Side-chain replacements in a minibinder against a bacterial plasmid stabilization system protein

The site on this bacterial plasmid stabilization system protein posed a problem of mixed chemistry. Nonpolar side chains lay among acidic and basic ones across a strand and neighbouring helices, so a binder had to cover a surface that was partly greasy and partly charged.

Target sequence: MSREVVWLPDAVTDLMRLRKFIQEKNPNAAKRAANKIKEGALTLMSNPESGRPVEGLSSFREILIPFGTGNYVLRYREENVTIAVVRVWHSKEERT

Starting binder, 83 residues: MSLKELEKLAKKLERLLKEAEKKLPTAPEKEKEEMAEHITRLRKAFLADPDKFPELADAKRRLNYMFTEIIVGSILAGMESNN

A model of the two together, with the target as the first chain:
């Protein structure tokens, strides 16, 4: 039985920011980015252990989704029978 | 918030999510953003103290699923549009 993936509020806010960032920088890349993020979420549904542990944050894991010259990072944790995506970003975002 | 107030908020969220499911596929981009932001704000209020009332566990699970399918699905669909 596959697990359910849910996106917590902070992850949804992250995704809206990420969409705007990609559309402004490279509109043609946005379609490919959406497909990669969907593929990553599907991986979590079938193999939630595939992500690496997050140093200093117990119970959290991250998957790295190669895209462009960097990665999309999906940070998640298991909550009972669900997988909760708590944050998402791209390594090339300006984070000041 | 009381249990009664949270139950009313959960029902409001379910109605808003069902409305969004019908409207988001054809809505203008600005309306999509406004609907998503509004529903996300209300969901944050509902989840502010999620374990306080065990009676709400089923509602929390159902709303999390609906929100992911409808709101996250709309955001990702917008990214797939290539202009």
């Amino acid at each position: 039985m596959s697990r359910e993936v849910v996106w917590l509020p902070d992850a949804v806010t992250d995704l809206m920011r990420l969409r705007k960032f990609i559309q402004e920088k490279n509109p043609n890349a946005a379609k490919r980015a959406a497909n990669k993020i969907k593929e990553g979420a599907l991986t979590l549904m079938s193999n939630p252990e595939s992500g690496r542990p997050v140093e200093g944050l117990s119970s959290f894991r991250e998957i790295l989704i190669p895209f462009g010259t960097g990665n999309y990072v999906l940070r998640y944790r298991e909550e009972n029978v669900t997988i909760a995506v708590v944050r998402v970003w791209h390594s090339k975002e300006e984070r000041t | 918030m009381s249990l009664k107030e949270l139950e009313k908020l959960a029902k409001k969220l379910e109605r808003l999510l069902k409305e969004a499911e019908k409207k988001l596929p054809t809505a203008p981009e600005k309306e999509k953003e406004e609907m998503a932001e509004h529903i996300t704000r209300l969901r944050k209020a509902f989840l502010a103290d999620p374990d306080k009332f065990p009676e709400l566990a089923d509602a929390k699970r159902r709303l999390n699923y609906m929100f992911t399918e409808i709101i996250v699905g709309s955001i990702l669909a917008g990214m797939e549009s290539n202009n």

All structures and binding effects described here were inferred by computation, and none was observed experimentally. The starting binder met the target through its second and third helices. Each mutant was made from, and compared with, the best design up to that point, called the template. Replacements always refer to the binder.

E33D/Y65R was predicted to be advantageous. Binder Glu33 had held no stable contact, whereas the shorter Asp33 formed a salt bridge with target Arg19. On helix 3, Tyr65 had only grazed target Glu4, and Arg65 paired with its charge. The backbone of binder Gly78 also gained a hydrogen bond to target Gln23. Better charge matching probably helped, though neither replacement was tested alone. This mutant became the template.

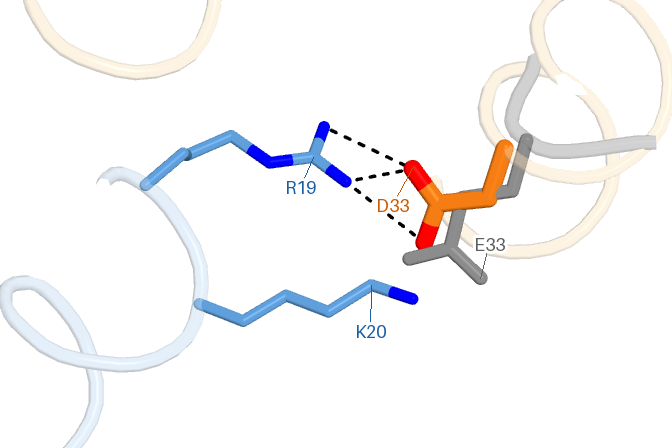
E33D near target Arg19 and Lys20, with the old side chain in gray, the new one in orange and target residues in blue. Throughout, dashed lines are the polar contacts of just the one model drawn; the text goes by what most predictions agree on, which may be fewer bonds.

With N64S, computed binding went up sharply, and the replacement was carried forward. Both asparagine and serine rested against target Val6, while the hydrogen bond from binder Gly78 was lost. The contacts did not explain so large a gain.

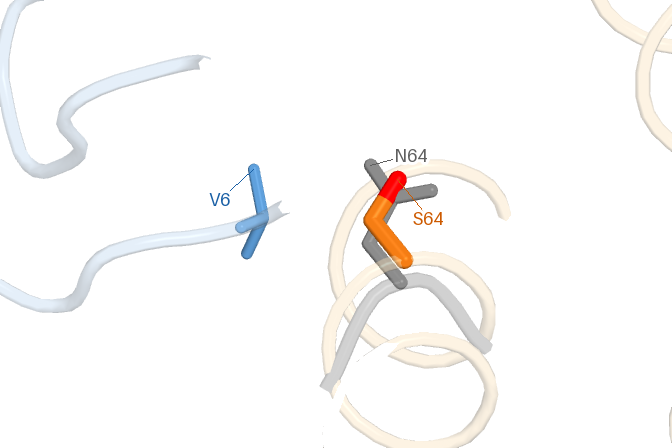
N64S beside target Val6.

E80W was predicted to be severely damaging. Binder Glu80 had lain against target Lys38 and formed a salt bridge with it, whereas tryptophan met target Asn35 instead. Neighbouring binder Met79 also lost its packing with target Ala30 and Ala33. The bulky, neutral ring probably cost both a charge pair and the fit beside it.

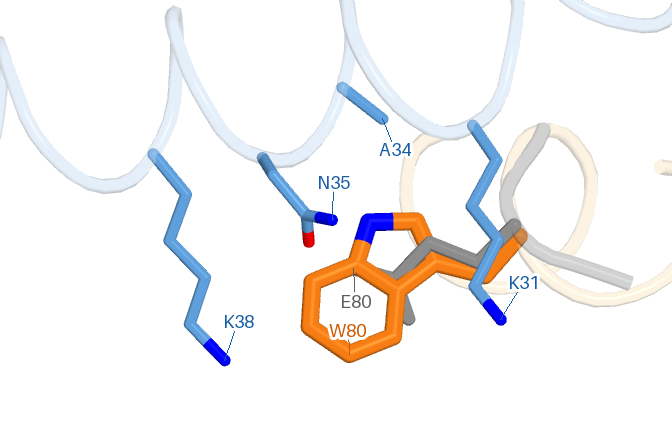
E80W with target Lys31, Ala34, Asn35 and Lys38.

Computed binding went down with E37W. On helix 2, Glu37 had touched target Met16 while pairing with target Lys20. Trp37 gave up both for contact with target Thr13, which apparently could not make up for an acid placed beside a basic residue.

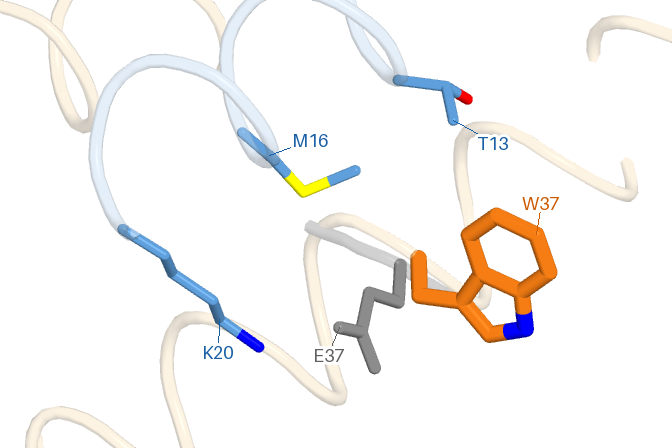
E37W with target Thr13, Met16 and Lys20.

N82S was predicted to be tolerated, with no clear gain, and the template was kept. Near the binder's C terminus, Asn82 had only brushed target Gln23, Pro27 and Lys31. Serine made similarly faint contact with target Gln23, Pro27 and Ala30, suggesting that little depended on this side chain.

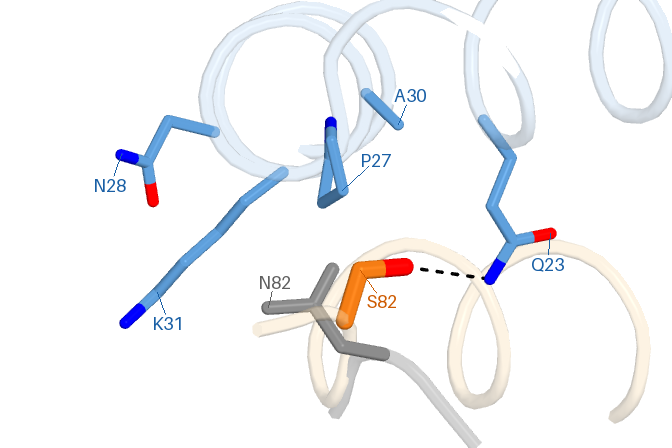
N82S among target Gln23, Pro27, Asn28, Ala30 and Lys31.

For E29D/I75M, computed binding went down steeply. Shortening binder Glu29 to aspartate reduced its salt bridge with target Arg19 to a glancing contact. Binder Met75 still lay against target Leu15 and Met16, as isoleucine had, although a flexible chain may fill that space less well than a branched one. This mutant alone could not separate the effects.

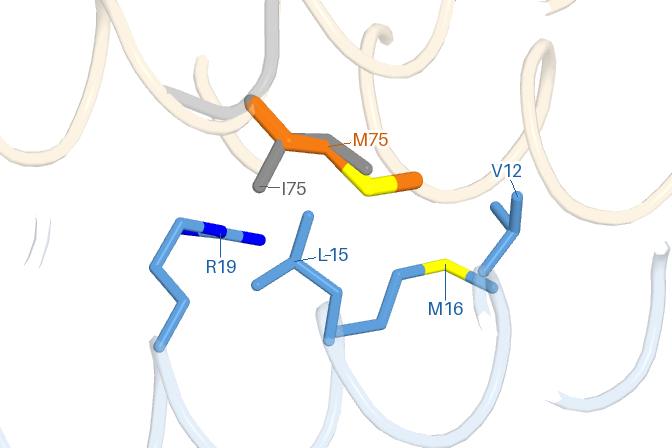
I75M with target Val12, Leu15, Met16 and Arg19.

The pair D33S/K44Y was predicted to be highly damaging. Binder Ser33 could not keep the salt bridge to target Arg19. Binder Lys44 had leaned on target Pro9 and paired with target Asp10, but tyrosine scarcely reached the proline. The binder shifted, and its Glu37 lost hold of target Met16 and Lys20. Removing these charges together probably loosened helix 2.

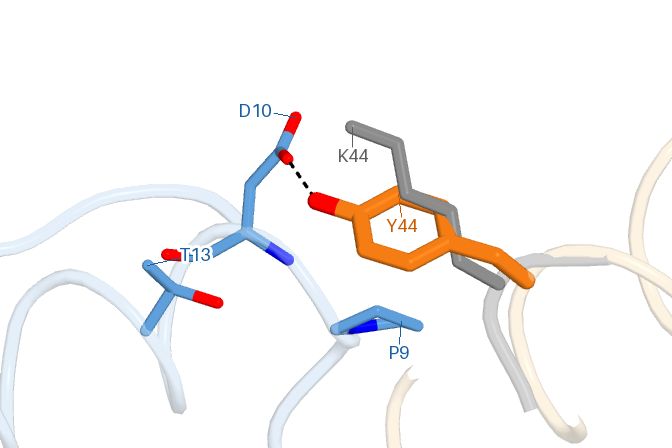
K44Y near target Pro9, Asp10 and Thr13.

R65H/V72W sent computed binding far down. No reliable bound arrangement was obtained, so the new contacts were unknown. In the template, Arg65 had paired with target Glu4, and Val72 had sat against target Trp7. Loss of the charge, crowding of one tryptophan by another, or both could have been responsible.

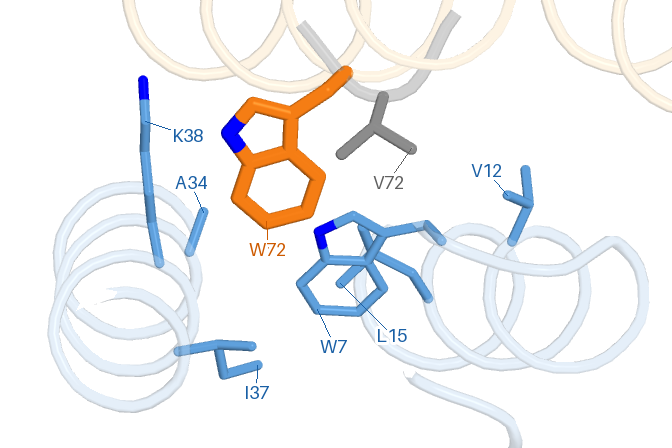
V72W with target Trp7, Val12, Leu15, Ala34, Ile37 and Lys38.

A36W left computed binding essentially level and was not adopted. Binder Ala36 had touched target Met16, and tryptophan kept that contact while extending to target Arg19. There seemed to be room for a large ring here, but covering more surface brought no evident benefit.

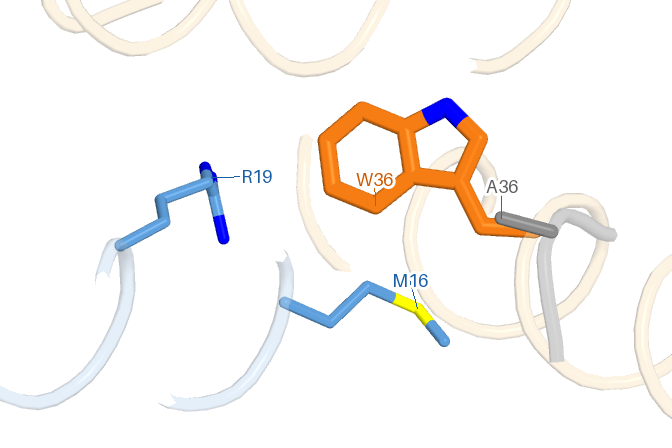
A36W beside target Met16 and Arg19.

T40F/K44H was predicted to be very damaging, and the mutant could not be placed on the target with confidence. Binder Thr40 and Lys44 had both rested on target Pro9, with the lysine also bridging to target Asp10. Phenylalanine may have been too large, and the shorter, mostly neutral histidine was unlikely to preserve the charge pair. Their separate shares were unknown.

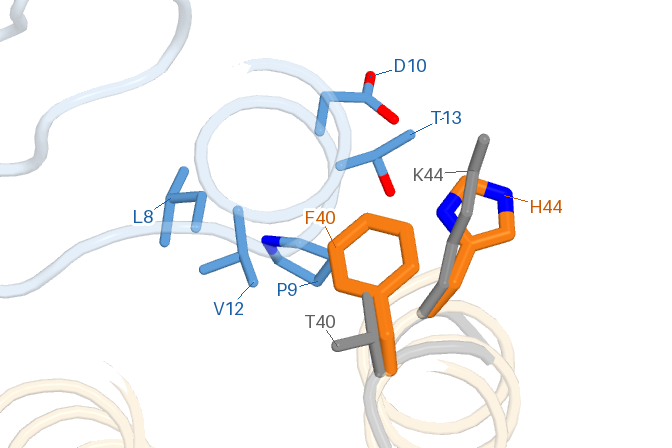
T40F/K44H laid onto the template's pose, with target Leu8, Pro9, Asp10, Val12 and Thr13.

With R61K/M79I, computed binding went down. Binder Arg61 had no lasting contact, and lysine merely skimmed target Glu4. Binder Met79 had reached among target Arg19, Ala30, Ala33 and Ala34, whereas isoleucine only grazed target Gln23. The binder moved, losing the bridge from its Glu37 to target Lys20 and the packing of its Arg65 against target Glu4. Losing methionine's reach seemed the likelier cause, although it was not isolated.

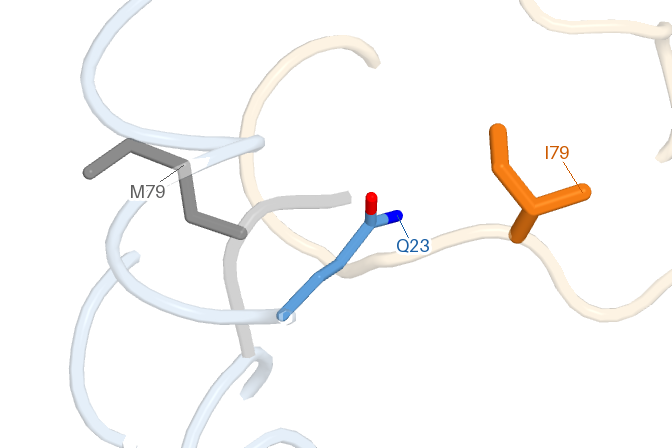
M79I near target Gln23, with the old binder laid onto the new pose.

E29D/K44R was predicted to be tolerated, leaving the template unchanged. Binder Asp29 lost the salt bridge to target Arg19, while Arg44 reproduced lysine's contacts with target Pro9 and Asp10. Unless arginine concealed a loss, the Glu29 bridge was dispensable, which pointed to I75M as the main liability in E29D/I75M.

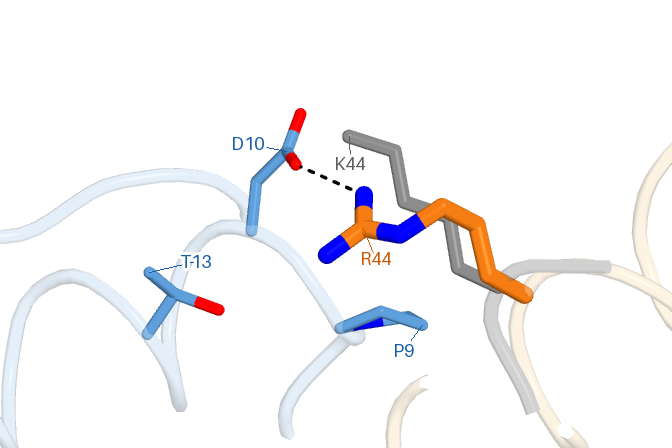
K44R near target Pro9, Asp10 and Thr13.

Computed binding went down markedly with T68W. Binder Thr68 had fitted against target Val6 and made a hydrogen bond to the backbone of target Trp7. The mutant gave no dependable model of the complex. Tryptophan lacks threonine's hydroxyl and was probably too bulky for such a close approach to the strand.

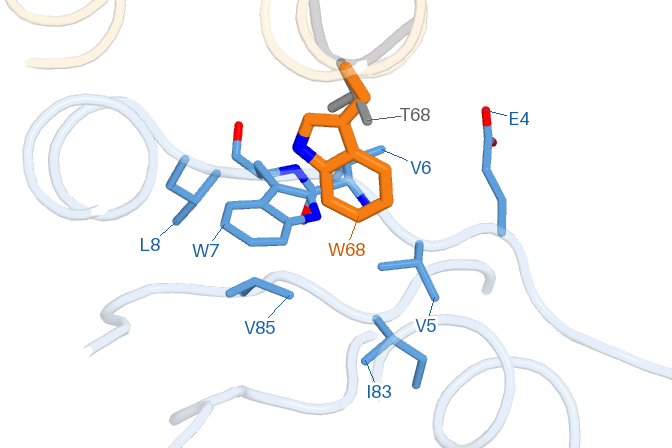
T68W laid onto the template's pose, with target Glu4 through Leu8, Ile83 and Val85.

R43M was predicted to be advantageous and joined the template. Binder Arg43 had hydrogen-bonded to the backbone of target Trp7 and lain against target Pro9, while methionine kept only a faint touch on the proline. However, binder Phe67 gained packing with target Pro9, and binder Thr68 with target Trp7. Removing the arginine may have let helix 3 settle more closely.

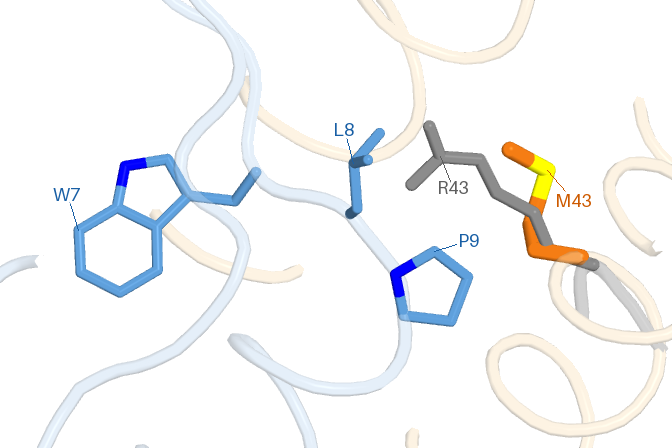
R43M beside target Trp7, Leu8 and Pro9.

E37I/R65E was predicted to be strongly damaging. Binder Ile37 retained contact with target Met16 but could not pair with target Lys20. At binder position 65, the salt bridge to target Glu4 disappeared, and the new glutamate, presumably repelled by that acid, found no stable partner. Both losses plausibly contributed.

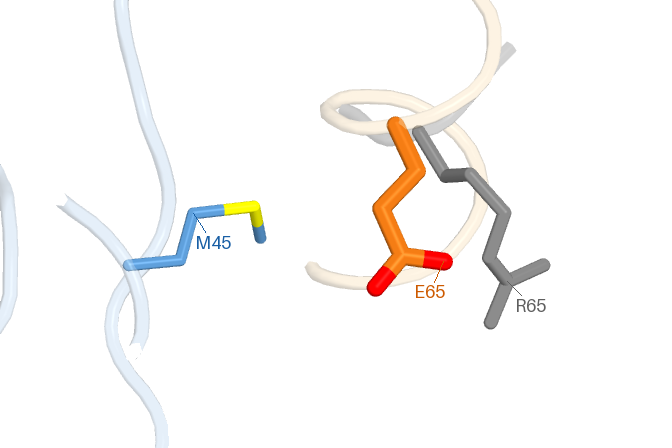
R65E with target Met45, the old binder laid onto the new pose.

After S64L, computed binding stayed about the same, and serine was retained. Leucine kept the contact with target Val6 and added one with target Leu8. Because this larger residue was accommodated, small size alone was unlikely to explain the earlier advantage of serine over asparagine.

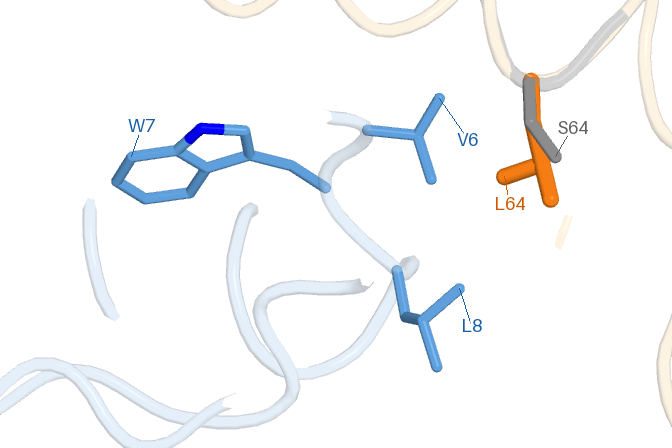
S64L with target Val6, Trp7 and Leu8.

The best design overall carried E33D/R43M/N64S/Y65R. Its computed binding was far above that of the starting binder, and its interface was predicted with confidence.

Final sequence: MSLKELEKLAKKLERLLKEAEKKLPTAPEKEKDEMAEHITRLMKAFLADPDKFPELADAKRRLSRMFTEIIVGSILAGMESNN

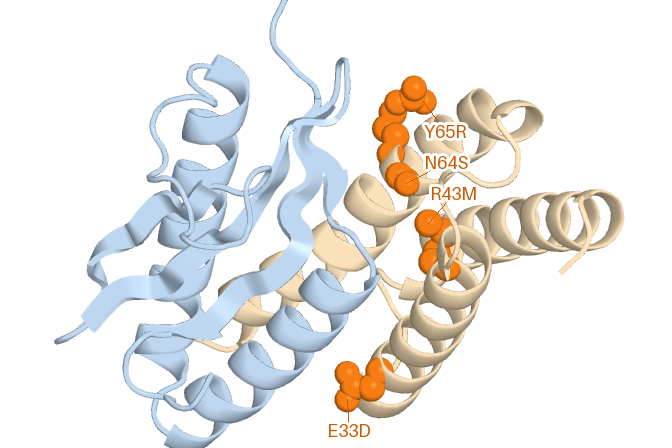
The final complex, with the target in pale blue, the binder in pale orange and side chains that differ from the start as orange spheres.

The predictions favored a closely fitted core bordered by complementary charges. On the binder, that meant acids at 33, 37 and 80, facing target Arg19, Lys20 and Lys38 respectively, lysine or arginine at 44 for target Asp10, and arginine at 65 for target Glu4. In the core, binder Thr40 and Phe67 covered target Pro9, binder Thr68 and Val72 met target Trp7, the binder's branched Ile75 lay on target Leu15 and Met16, and its long Met79 reached target Ala30, Ala33 and Ala34. Several of these preferences rested on paired replacements, and Phe67 was never varied.

Away from that core, the predictions favored methionine over arginine at binder position 43 and serine or leucine over asparagine at 64, while positions 29, 36 and 82 appeared permissive. They argued against removing or reversing the matched charges at 33, 37, 44, 65 and 80, against tryptophan at 37, 68 or 80 and, less certainly, against large rings at 40 and 72.